# Nanobody recognition of a Lactobacillaceae helix-turn-helix domain-containing protein

The target, a helix-turn-helix domain-containing protein from Lactobacillaceae: MDDAEKYLRTRSQQDPEFASDYKQAKLNQQLGYAVWQLRNDMGLSVKDFAVKIGQTEQEVSAMEDGSKELTVKELAQIAEKTQRKINFQFS

The starting binder, a nanobody numbered sequentially along its chain: QVQLQESGGGLVQAGGSLRLSCAASGSIFSFDRMGWYRQAPGKQREFVAISGGKLTFYAGSVKGRFTISRDNAKNTVYLQMNSLEPEDTAVYYCNVKEGSDHYWGQGTQVTVSA

Modelled complex:
């Protein structure tokens, strides 16, 4: 186990707020990847996708790299503008 | 299949700054995390800075002096190193983690003279 993994595990055990933030960051990254995949499936540049969903290029980039916390409202707007459906499950 | 190419290492006097770059080649990926590690002579490799989503983490010895950043459009990770100390002398490695897999660059030497 590398020392970064040990650090992350130990800190998560010691600090519930850090553990919560880390889980949120991983989820944001998963959602960002889903947005990136949607854009690439449509064959669109960041610029053209931004226009299509009514957002800036900076905002699209922040979604895709996981630095933005996407809301359900924002996901619904993306789905509407791209004529897609959202499905999710708890596992 | 991720190939990593580091650059920006060199010799610098104590108190100086360097910026390291790590470009990923191949297909665009969603990484679990990217980061920088270092290995000084006679020591085990240690993490320096990690980026995953919006969160960044630093080893205690570099916190406040080093800053990791990303340019996802270029698949590039940067390490800005300020207020360098002789103890920062090491080979610095770029790392990408995807699932349980680690991908490493060849390393770039950073030497900080007193």
């Amino acid at each position: 186990m590398d020392d970064a993994e040990k650090y992350l595990r130990t800190r998560s055990q010691q600090d519930p707020e850090f553990a919560s933030d880390y889980k949120q960051a991983k989820l944001n990254q998963q959602l960002g990847y889903a947005v990136w995949q949607l854009r690439n499936d449509m064959g669109l540049s960041v610029k053209d996708f931004a226009v299509k969903i009514g957002q800036t290029e900076q905002e699209v980039s922040a979604m895709e790299d996981g630095s933005k916390e996407l809301t359900v409202k924002e996901l619904a707007q993306i789905a509407e503008k791209t004529q897609r459906k959202i499905n999710f499950q708890f596992s | 299949q991720v190939q990593l190419q580091e650059s920006g290492g060199g010799l610098v006097q104590a108190g100086g700054s360097l910026r390291l770059s790590c470009a990923a080649s191949g297909s665009i990926f969603s990484f679990d995390r990217m980061g920088w590690y270092r290995q000084a002579p006679g020591k085990q490799r240690e993490f320096v800075a990690i980026s995953g989503g919006k969160l960044t983490f630093y080893a205690g010895s570099v916190k406040g002096r080093f800053t990791i950043s990303r340019d996802n459009a270029k698949n590039t990770v940067y390490l800005q190193m300020n207020s360098l100390e002789p103890e920062d002398t090491a080979v610095y490695y770029c790392n990408v983690k995807e699932g349980s897999d680690h991908y490493w660059g060849q390393g770039t030497q950073v030497t900080v003279s007193a």

All structures and changes in binding described here come from computation, and none has been measured.

## 1. Variant G53L/F57Y

G53L/F57Y, in the binder's CDR2, scores below the starting design. The replacements add a branched side chain and a ring hydroxyl, but neither design is placed reliably on the target, so contacts cannot explain the result. The starting design remains the running best.

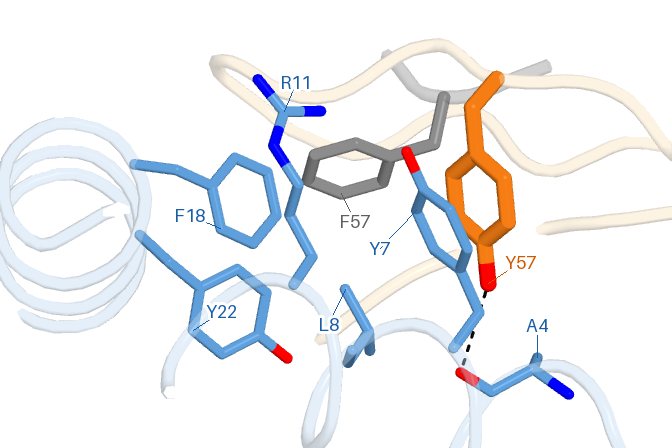
F57Y is shown with the old side chain in gray, the new one in orange, and target residues including Tyr7, Phe18 and Tyr22 in blue. Only one of the repeated predictions is pictured each time, with dashes for its possible hydrogen bonds; the description keeps to bonds found in a majority of the models.

## 2. Variant R33Y/F57L

With R33Y/F57L, predicted affinity falls. CDR1 gives up a positive charge and CDR2 an aromatic ring, and there is still no dependable model of the complex to interpret.

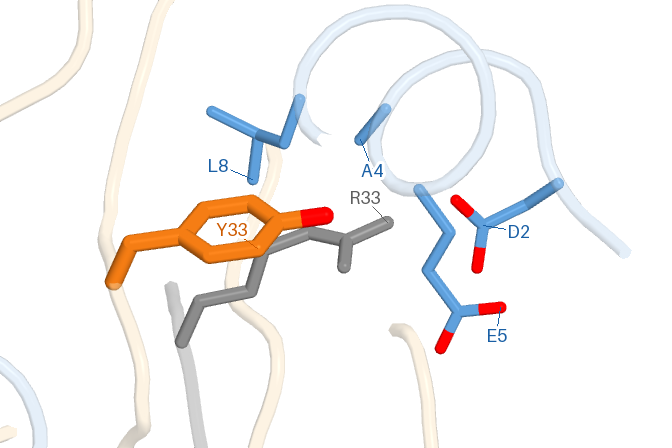
R33Y is shown with target Asp2, Ala4, Glu5 and Leu8.

## 3. Variant R33P/G53R

R33P/G53R comes out behind in the prediction. Introducing proline and removing glycine both tend to restrict a loop, but the binding mode remains uncertain, and so does the cause.

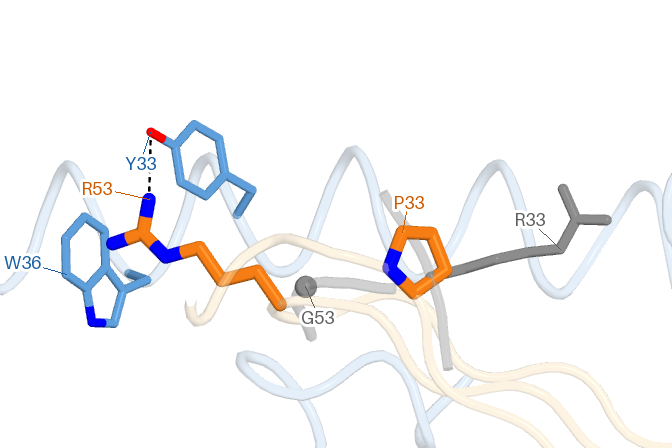
G53R and R33P appear with target Tyr33 and Trp36, the old binder overlaid on the new pose.

## 4. Variant S30R/G52P

S30R/G52P is predicted to be highly advantageous and becomes the running best. A well-defined complex emerges, with binder Arg30 in CDR1 lying against target Tyr33 and binder Pro52 in CDR2 against target Tyr22. Arginine's long, flat-ended side chain and proline's ring both suit aromatic surfaces, and proline may also steady its loop. Their separate contributions are unknown.

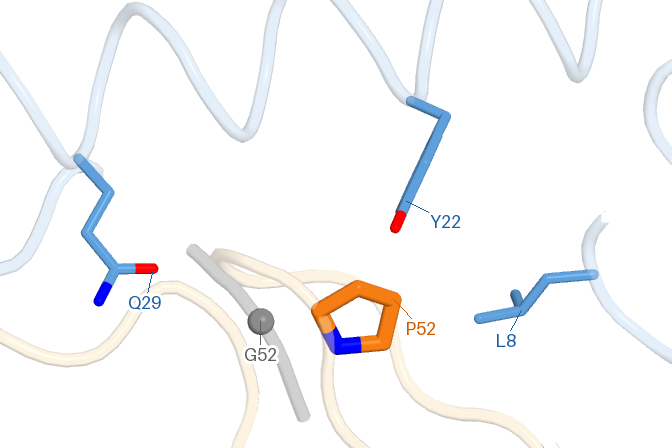
G52P is shown with target Leu8, Tyr22 and Gln29.

## 5. Variant F29Y/P52Y

F29Y/P52Y is predicted to be tolerated, with essentially no change, and is not carried forward. Binder Phe29 rests against target Tyr33, Trp36, Glu64 and Asp65. Tyrosine covers much the same patch and hydrogen-bonds to the backbone of target Tyr33, while its own backbone releases target Gln29. Binder Tyr52 extends beyond target Tyr22 to Ala25, Lys26 and Gln29. Lost packing at binder Ser27, Arg30 and Ile50 may cancel these gains.

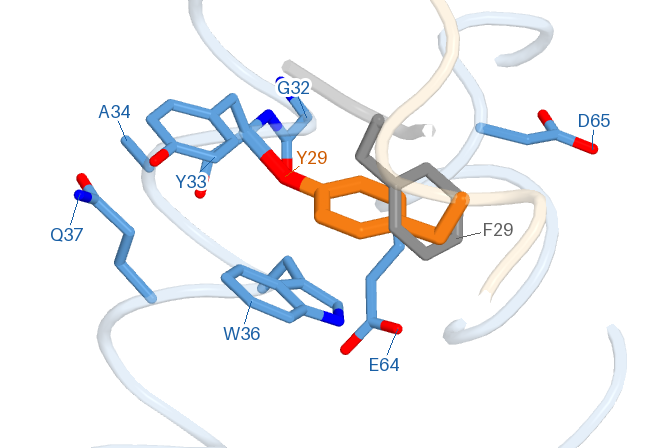
F29Y is shown with target residues including Tyr33, Trp36, Glu64 and Asp65.

## 6. Variant F29Q/P52D

The predicted effect of F29Q/P52D is negative. Binder Gln29 only grazes target Tyr33 and Trp36, which phenylalanine covers. Binder Asp52 exchanges proline's packing for a hydrogen bond to target Tyr22 and a salt bridge to target Lys26. These polar links apparently fail to repay the lost packing against the target's rings.

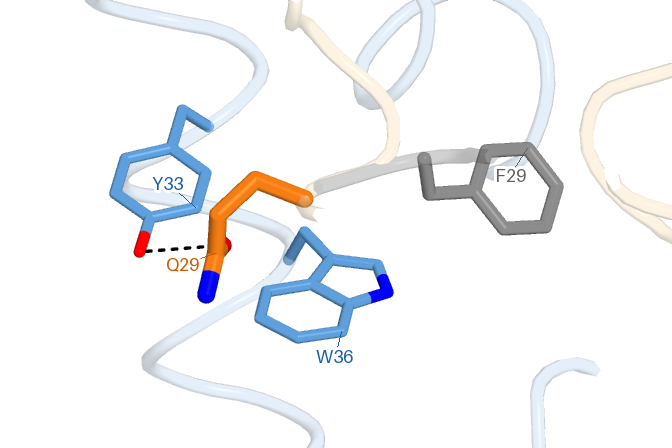
F29Q appears with target Tyr33 and Trp36, the old binder overlaid on the new pose.

## 7. Variant I28A/R30N/D32E/L55I

I28A/R30N/D32E/L55I scores far below the running best. Beforehand, binder Ile28 brushes target Gln29, binder Arg30 meets target Tyr33, binder Asp32 meets target Lys26, and binder Leu55 covers target Tyr22 and Ala25. The variant can no longer be placed with confidence. Shortening binder Arg30 is a plausible cause, although any of the replacements could contribute.

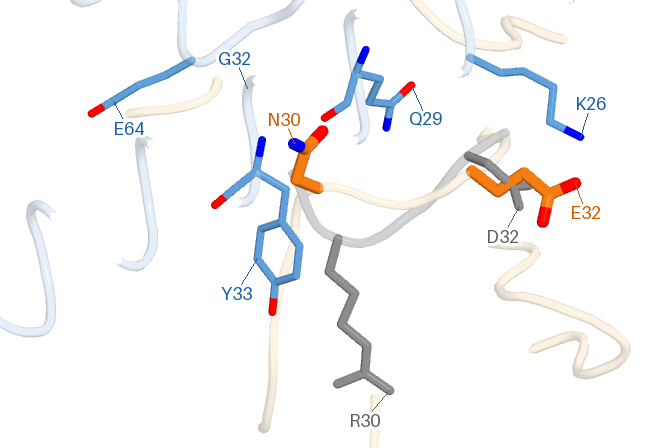
R30N and D32E appear with target residues including Lys26, Gln29 and Tyr33, the variant overlaid on the earlier pose.

## 8. Variant I50L/F57Y

Predicted affinity rises with I50L/F57Y, and both CDR2 replacements enter the running best. Binder Leu50 occupies isoleucine's place against target Ala4 and Leu8. Binder Tyr57 keeps target Tyr7 and Phe18 and trades Leu8 for Tyr22, an aromatic setting suited to its ring.

Elsewhere, binder Arg33 and Arg70 gain hydrogen bonds to target Tyr22 and Gln29, respectively. Binder Lys97 loses its salt bridge to target Glu5, and binder Glu46 approaches the like-charged target Asp3. F57Y also occurs in variant 1, which falls behind, so it does not guarantee a gain.

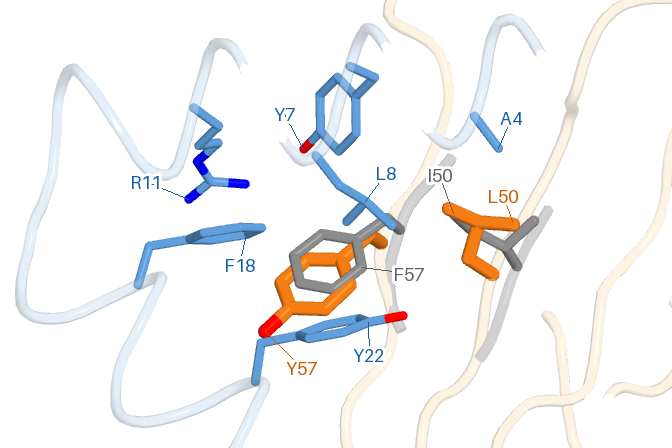
F57Y and I50L are shown with target Ala4, Tyr7, Leu8, Arg11, Phe18 and Tyr22.

## 9. Variant G53S/L55Y/Y57V/K97N

G53S/L55Y/Y57V/K97N is predicted to be severely damaging. Binder Val57 still reaches target Tyr7 and Phe18 but loses Tyr22, as does binder Arg33. In CDR3, binder Asn97 drops a marginal contact with target Glu5. Binder Tyr55 keeps target Asp21 and Ala25, and binder Ser53 gains a hydrogen bond to the backbone of target Asp65. Removing the ring from position 57 is a likely, though unisolated, cause.

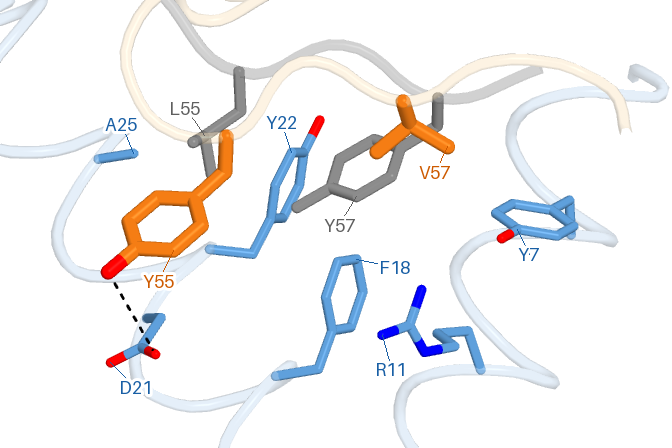
Y57V and L55Y are shown with target residues including Tyr7, Phe18, Asp21, Tyr22 and Ala25.

## 10. Variant G26S/S51D

With G26S/S51D, predicted affinity falls steeply. Neither binder position makes a steady target contact beforehand, yet the variant has no reliable binding mode. Direct contacts do not explain this; a new charge beside binder Pro52 might disturb CDR2.

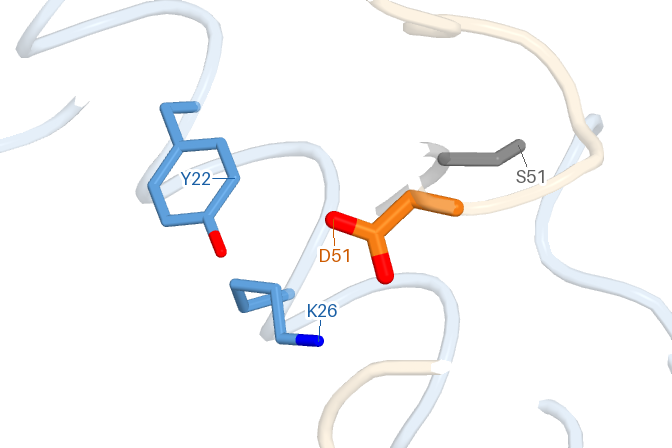
S51D is shown with target Tyr22 and Lys26.

## 11. Variant G26S/F31R/D32G/L50I

G26S/F31R/D32G/L50I comes out ahead in the prediction and becomes the running best. Where binder Phe31 only skims target Gln29, Arg31 lies against target Tyr33. Binder Gly32 gives up aspartate's contacts with target Lys26 and Gln30 and bonds through its backbone to target Gln29. The restored binder Ile50 still meets target Ala4 and Leu8, and binder Ser26 has no steady contact.

Neighbouring residues exchange roles. Binder Phe29 leaves target Trp36, Glu64 and Asp65, while binder Arg30 gains packing with target Trp36, a salt bridge to Asp65 and a backbone hydrogen bond to Gln29. This reorganization of CDR1 may underlie the gain, but cannot be assigned to one replacement.

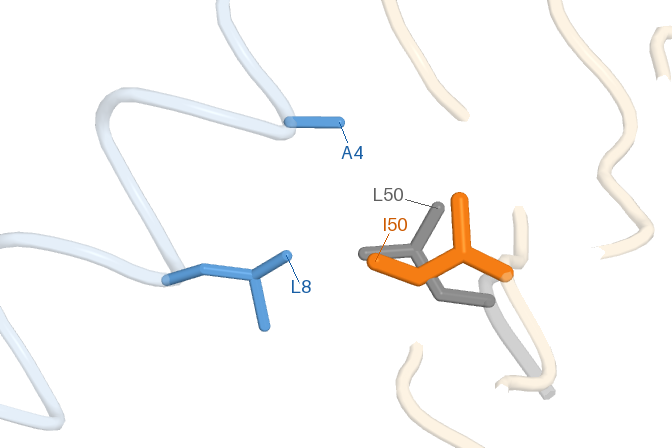
L50I is shown with target Ala4 and Leu8.

## 12. Variant R30M/G53N

R30M/G53N scores below the running best. Binder Met30 preserves the packing against target Tyr33 and Trp36 and adds Glu64, but cannot form arginine's salt bridge to target Asp65. Binder Asn72 also loses its hydrogen bond to that aspartate. New bonds from binder Asn53 to the backbone of target Ala25 and Gly66 seem insufficient compensation.

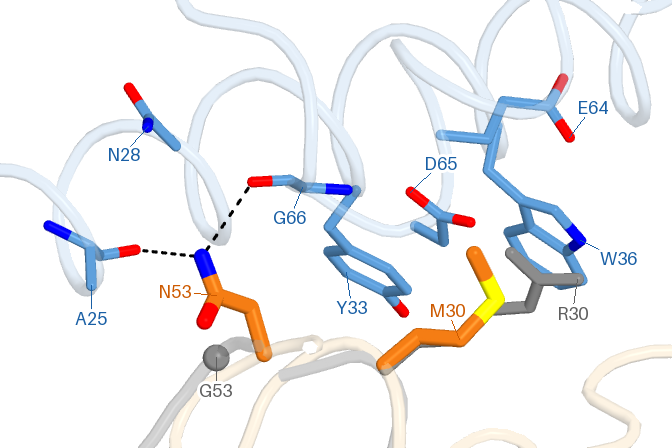
R30M and G53N are shown with target residues including Ala25, Tyr33, Trp36, Asp65 and Gly66.

## 13. Variant R31I/G32N/K54G/Y57A

For R31I/G32N/K54G/Y57A, the predicted effect is negative. Binder Ile31 retains target Tyr33, and binder Asn32 retains the backbone bond to target Gln29. The cost more probably lies in the shortened CDR2 side chains. Binder Ala57 loses target Tyr7, Leu8, Phe18 and Tyr22, and binder Gly54 loses lysine's packing against target Asp65 and Ser67.

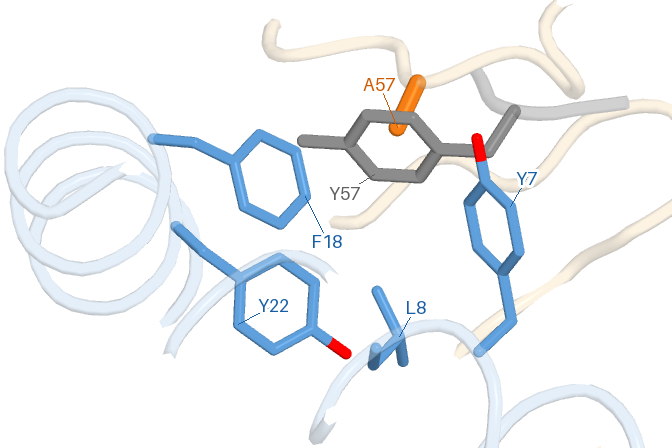
Y57A is shown with target Tyr7, Leu8, Phe18 and Tyr22.

## 14. Variant R30L/R31L

R30L/R31L is predicted to be damaging. Both leucines keep contact with target Tyr33, and binder Leu30 with target Trp36, but target Asp65 loses its bonds to binder positions 30 and 72. It pairs with binder Lys54 instead. As in variant 12, hydrophobic packing seems to reproduce only part of what arginine offers a surface that is both aromatic and acidic.

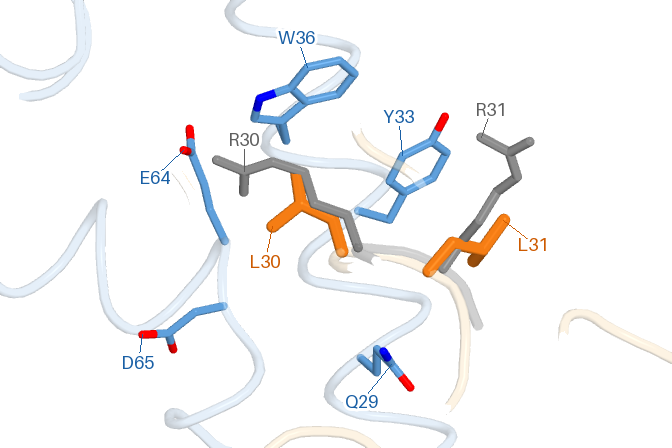
R30L and R31L are shown with target Gln29, Tyr33, Trp36, Glu64 and Asp65.

## 15. Variant R31W/P52R/Y57H/K97Q

R31W/P52R/Y57H/K97Q comes out far behind in the prediction. Binder Trp31 spreads over target Gln29, Tyr33 and Trp36, while binder Arg30 leaves target Tyr33 and pairs with Glu64. Binder Arg52 hydrogen-bonds to target Tyr22 and Gln29 but brings positive charge close to target Lys26. Binder His57 bonds to target Arg11 while losing Leu8 and Tyr22, and binder Gln97 scarcely reaches target Glu5. Repulsion and lost packing plausibly outweigh the new bonds.

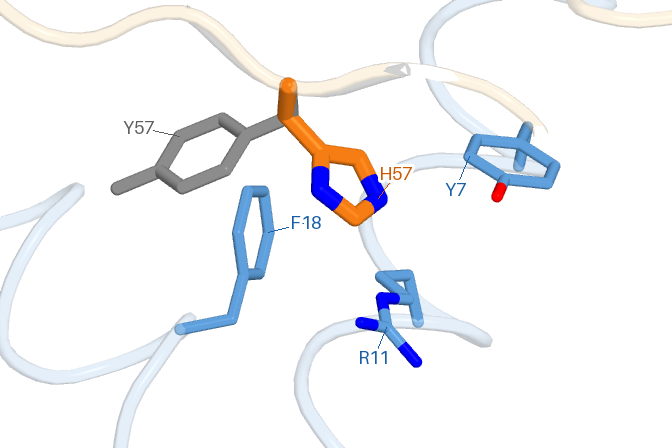
Y57H appears with target Tyr7, Arg11 and Phe18, the old binder overlaid on the new pose.

## 16. Variant R31M/L55F

Predicted affinity falls with R31M/L55F. Binder Met31 meets target Tyr33 as arginine does, but without the charge, and binder Phe55 keeps target Ala25 while losing Asp21. Either change could matter. Other shifts look favorable, including a salt bridge from binder Lys97 to target Glu5, so the contacts explain little.

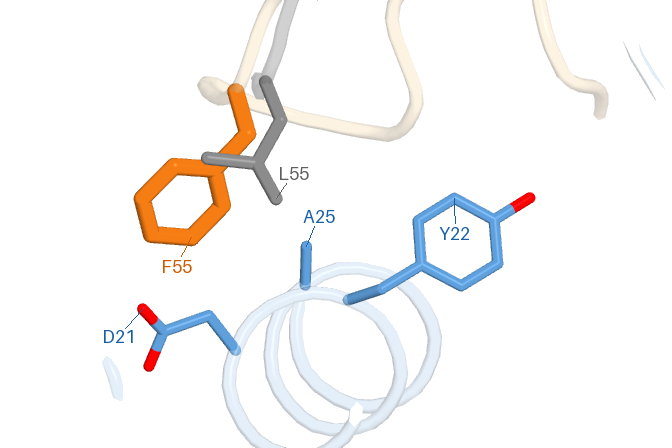
L55F is shown with target Asp21, Tyr22 and Ala25.

## 17. Variant R30Q/R31A/K54R/K97N

The predicted effect of R30Q/R31A/K54R/K97N is strongly negative. Binder Gln30 and Ala31 keep their aromatic partners, and the salt bridge to target Asp65 passes from binder position 30 to Arg54. Binder Asn97 hardly contacts target Glu5, which also loses its salt bridge to binder Arg33, and hydrogen bonds from binder Phe29 and Asn72 disappear. Removing so much positive charge probably suits this acidic site poorly.

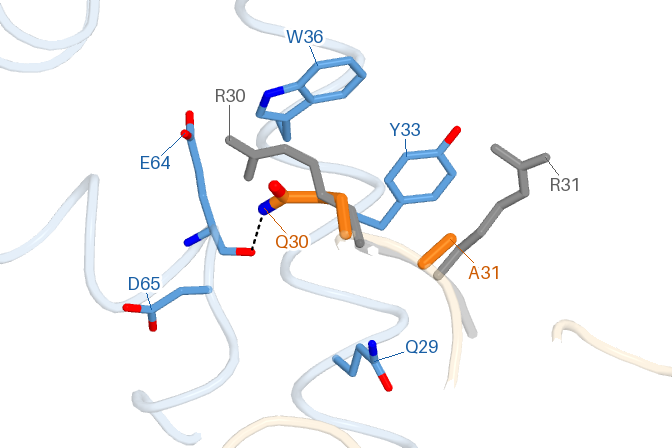
R30Q and R31A are shown with target Gln29, Tyr33, Trp36, Glu64 and Asp65.

## 18. Variant R30I/R33K

R30I/R33K scores far below the running best. Binder Ile30 covers target Tyr33 and Trp36 but cannot pair with Asp65. Binder Lys33, though still positive, loses arginine's salt bridge to target Glu5 and merely brushes Leu8. Binder Lys97 takes up that bridge, while binder Phe29 and Asn72 again lose hydrogen bonds. The placement of a charge appears to matter along with its sign.

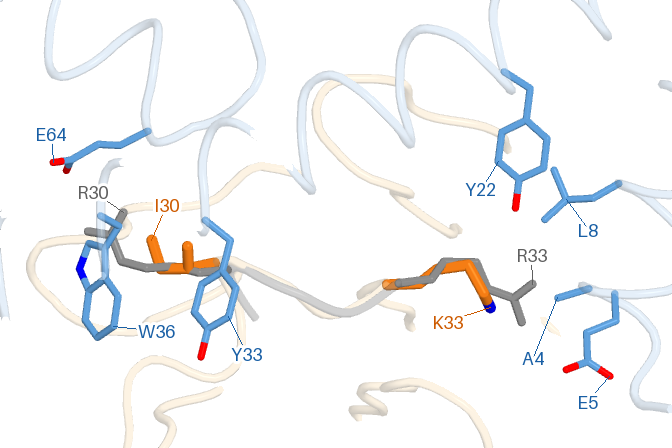
R30I and R33K are shown with target residues including Glu5, Leu8, Tyr33 and Trp36.

## 19. Variant S27T/L55F

S27T/L55F comes out behind in the prediction. Binder Thr27 rests against target Trp36 as serine does, and binder Phe55 extends from target Asp21 and Ala25 to Phe18 and Tyr22. The broader contact does not explain the decline. Together with variant 16, this hints that phenylalanine fits less well than leucine, although L55F is never tested alone.

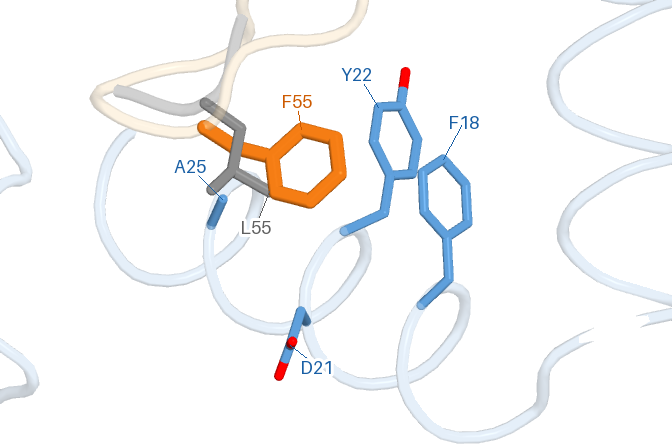
L55F is shown with target Phe18, Asp21, Tyr22 and Ala25.

## The final design and the target's preferences

The overall best is variant 11, whose predicted affinity is far above that of the start. It carries G26S/S30R/F31R/D32G/G52P/F57Y, accumulated through variants 4, 8 and 11.

Final sequence: QVQLQESGGGLVQAGGSLRLSCAASSSIFRRGRMGWYRQAPGKQREFVAISPGKLTYYAGSVKGRFTISRDNAKNTVYLQMNSLEPEDTAVYYCNVKEGSDHYWGQGTQVTVSA

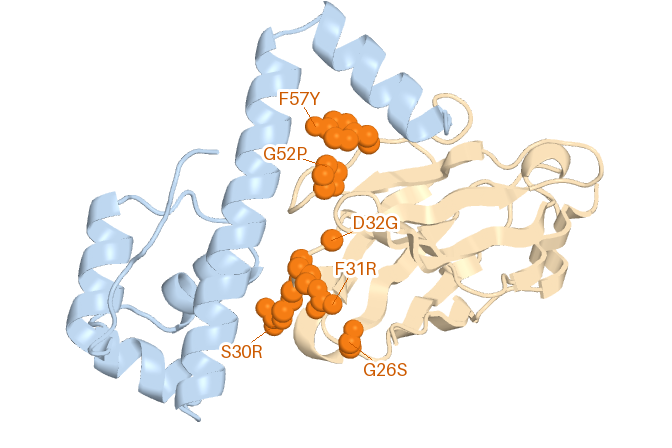
The whole final complex is shown with the target in pale blue, the binder in pale orange, and side chains that differ from the start as orange spheres.

In CDR1, the predictions favor arginine at position 30, where one side chain lies against target Tyr33 and Trp36 and pairs with Asp65. They also favor keeping binder Arg31 against target Tyr33 and binder Arg33 paired with target Glu5. The backbones of binder Phe29, Arg30 and Gly32 bond to target Gln29, suggesting that loop shape matters too.

In CDR2, they favor proline at 52 against target Tyr22, with tyrosine tolerated alongside F29Y, and tyrosine at 57 among target Tyr7, Leu8, Phe18 and Tyr22. Isoleucine or leucine suits binder position 50, leucine 55 and lysine 54. Framework residues Tyr37 and Phe47 engage the target's amino-terminal end, binder Asn72 bonds to target Asp65, and binder Lys97 rests against target Glu5.

The predictions disfavor neutral replacements for binder Arg30, smaller side chains at 57, charges at 51 or 52, and phenylalanine at 55. Because every variant combines replacements, these preferences remain inferences. Overall, the favored binder keeps the target's aromatic surfaces covered and its nearby acidic residues paired with well-placed arginines.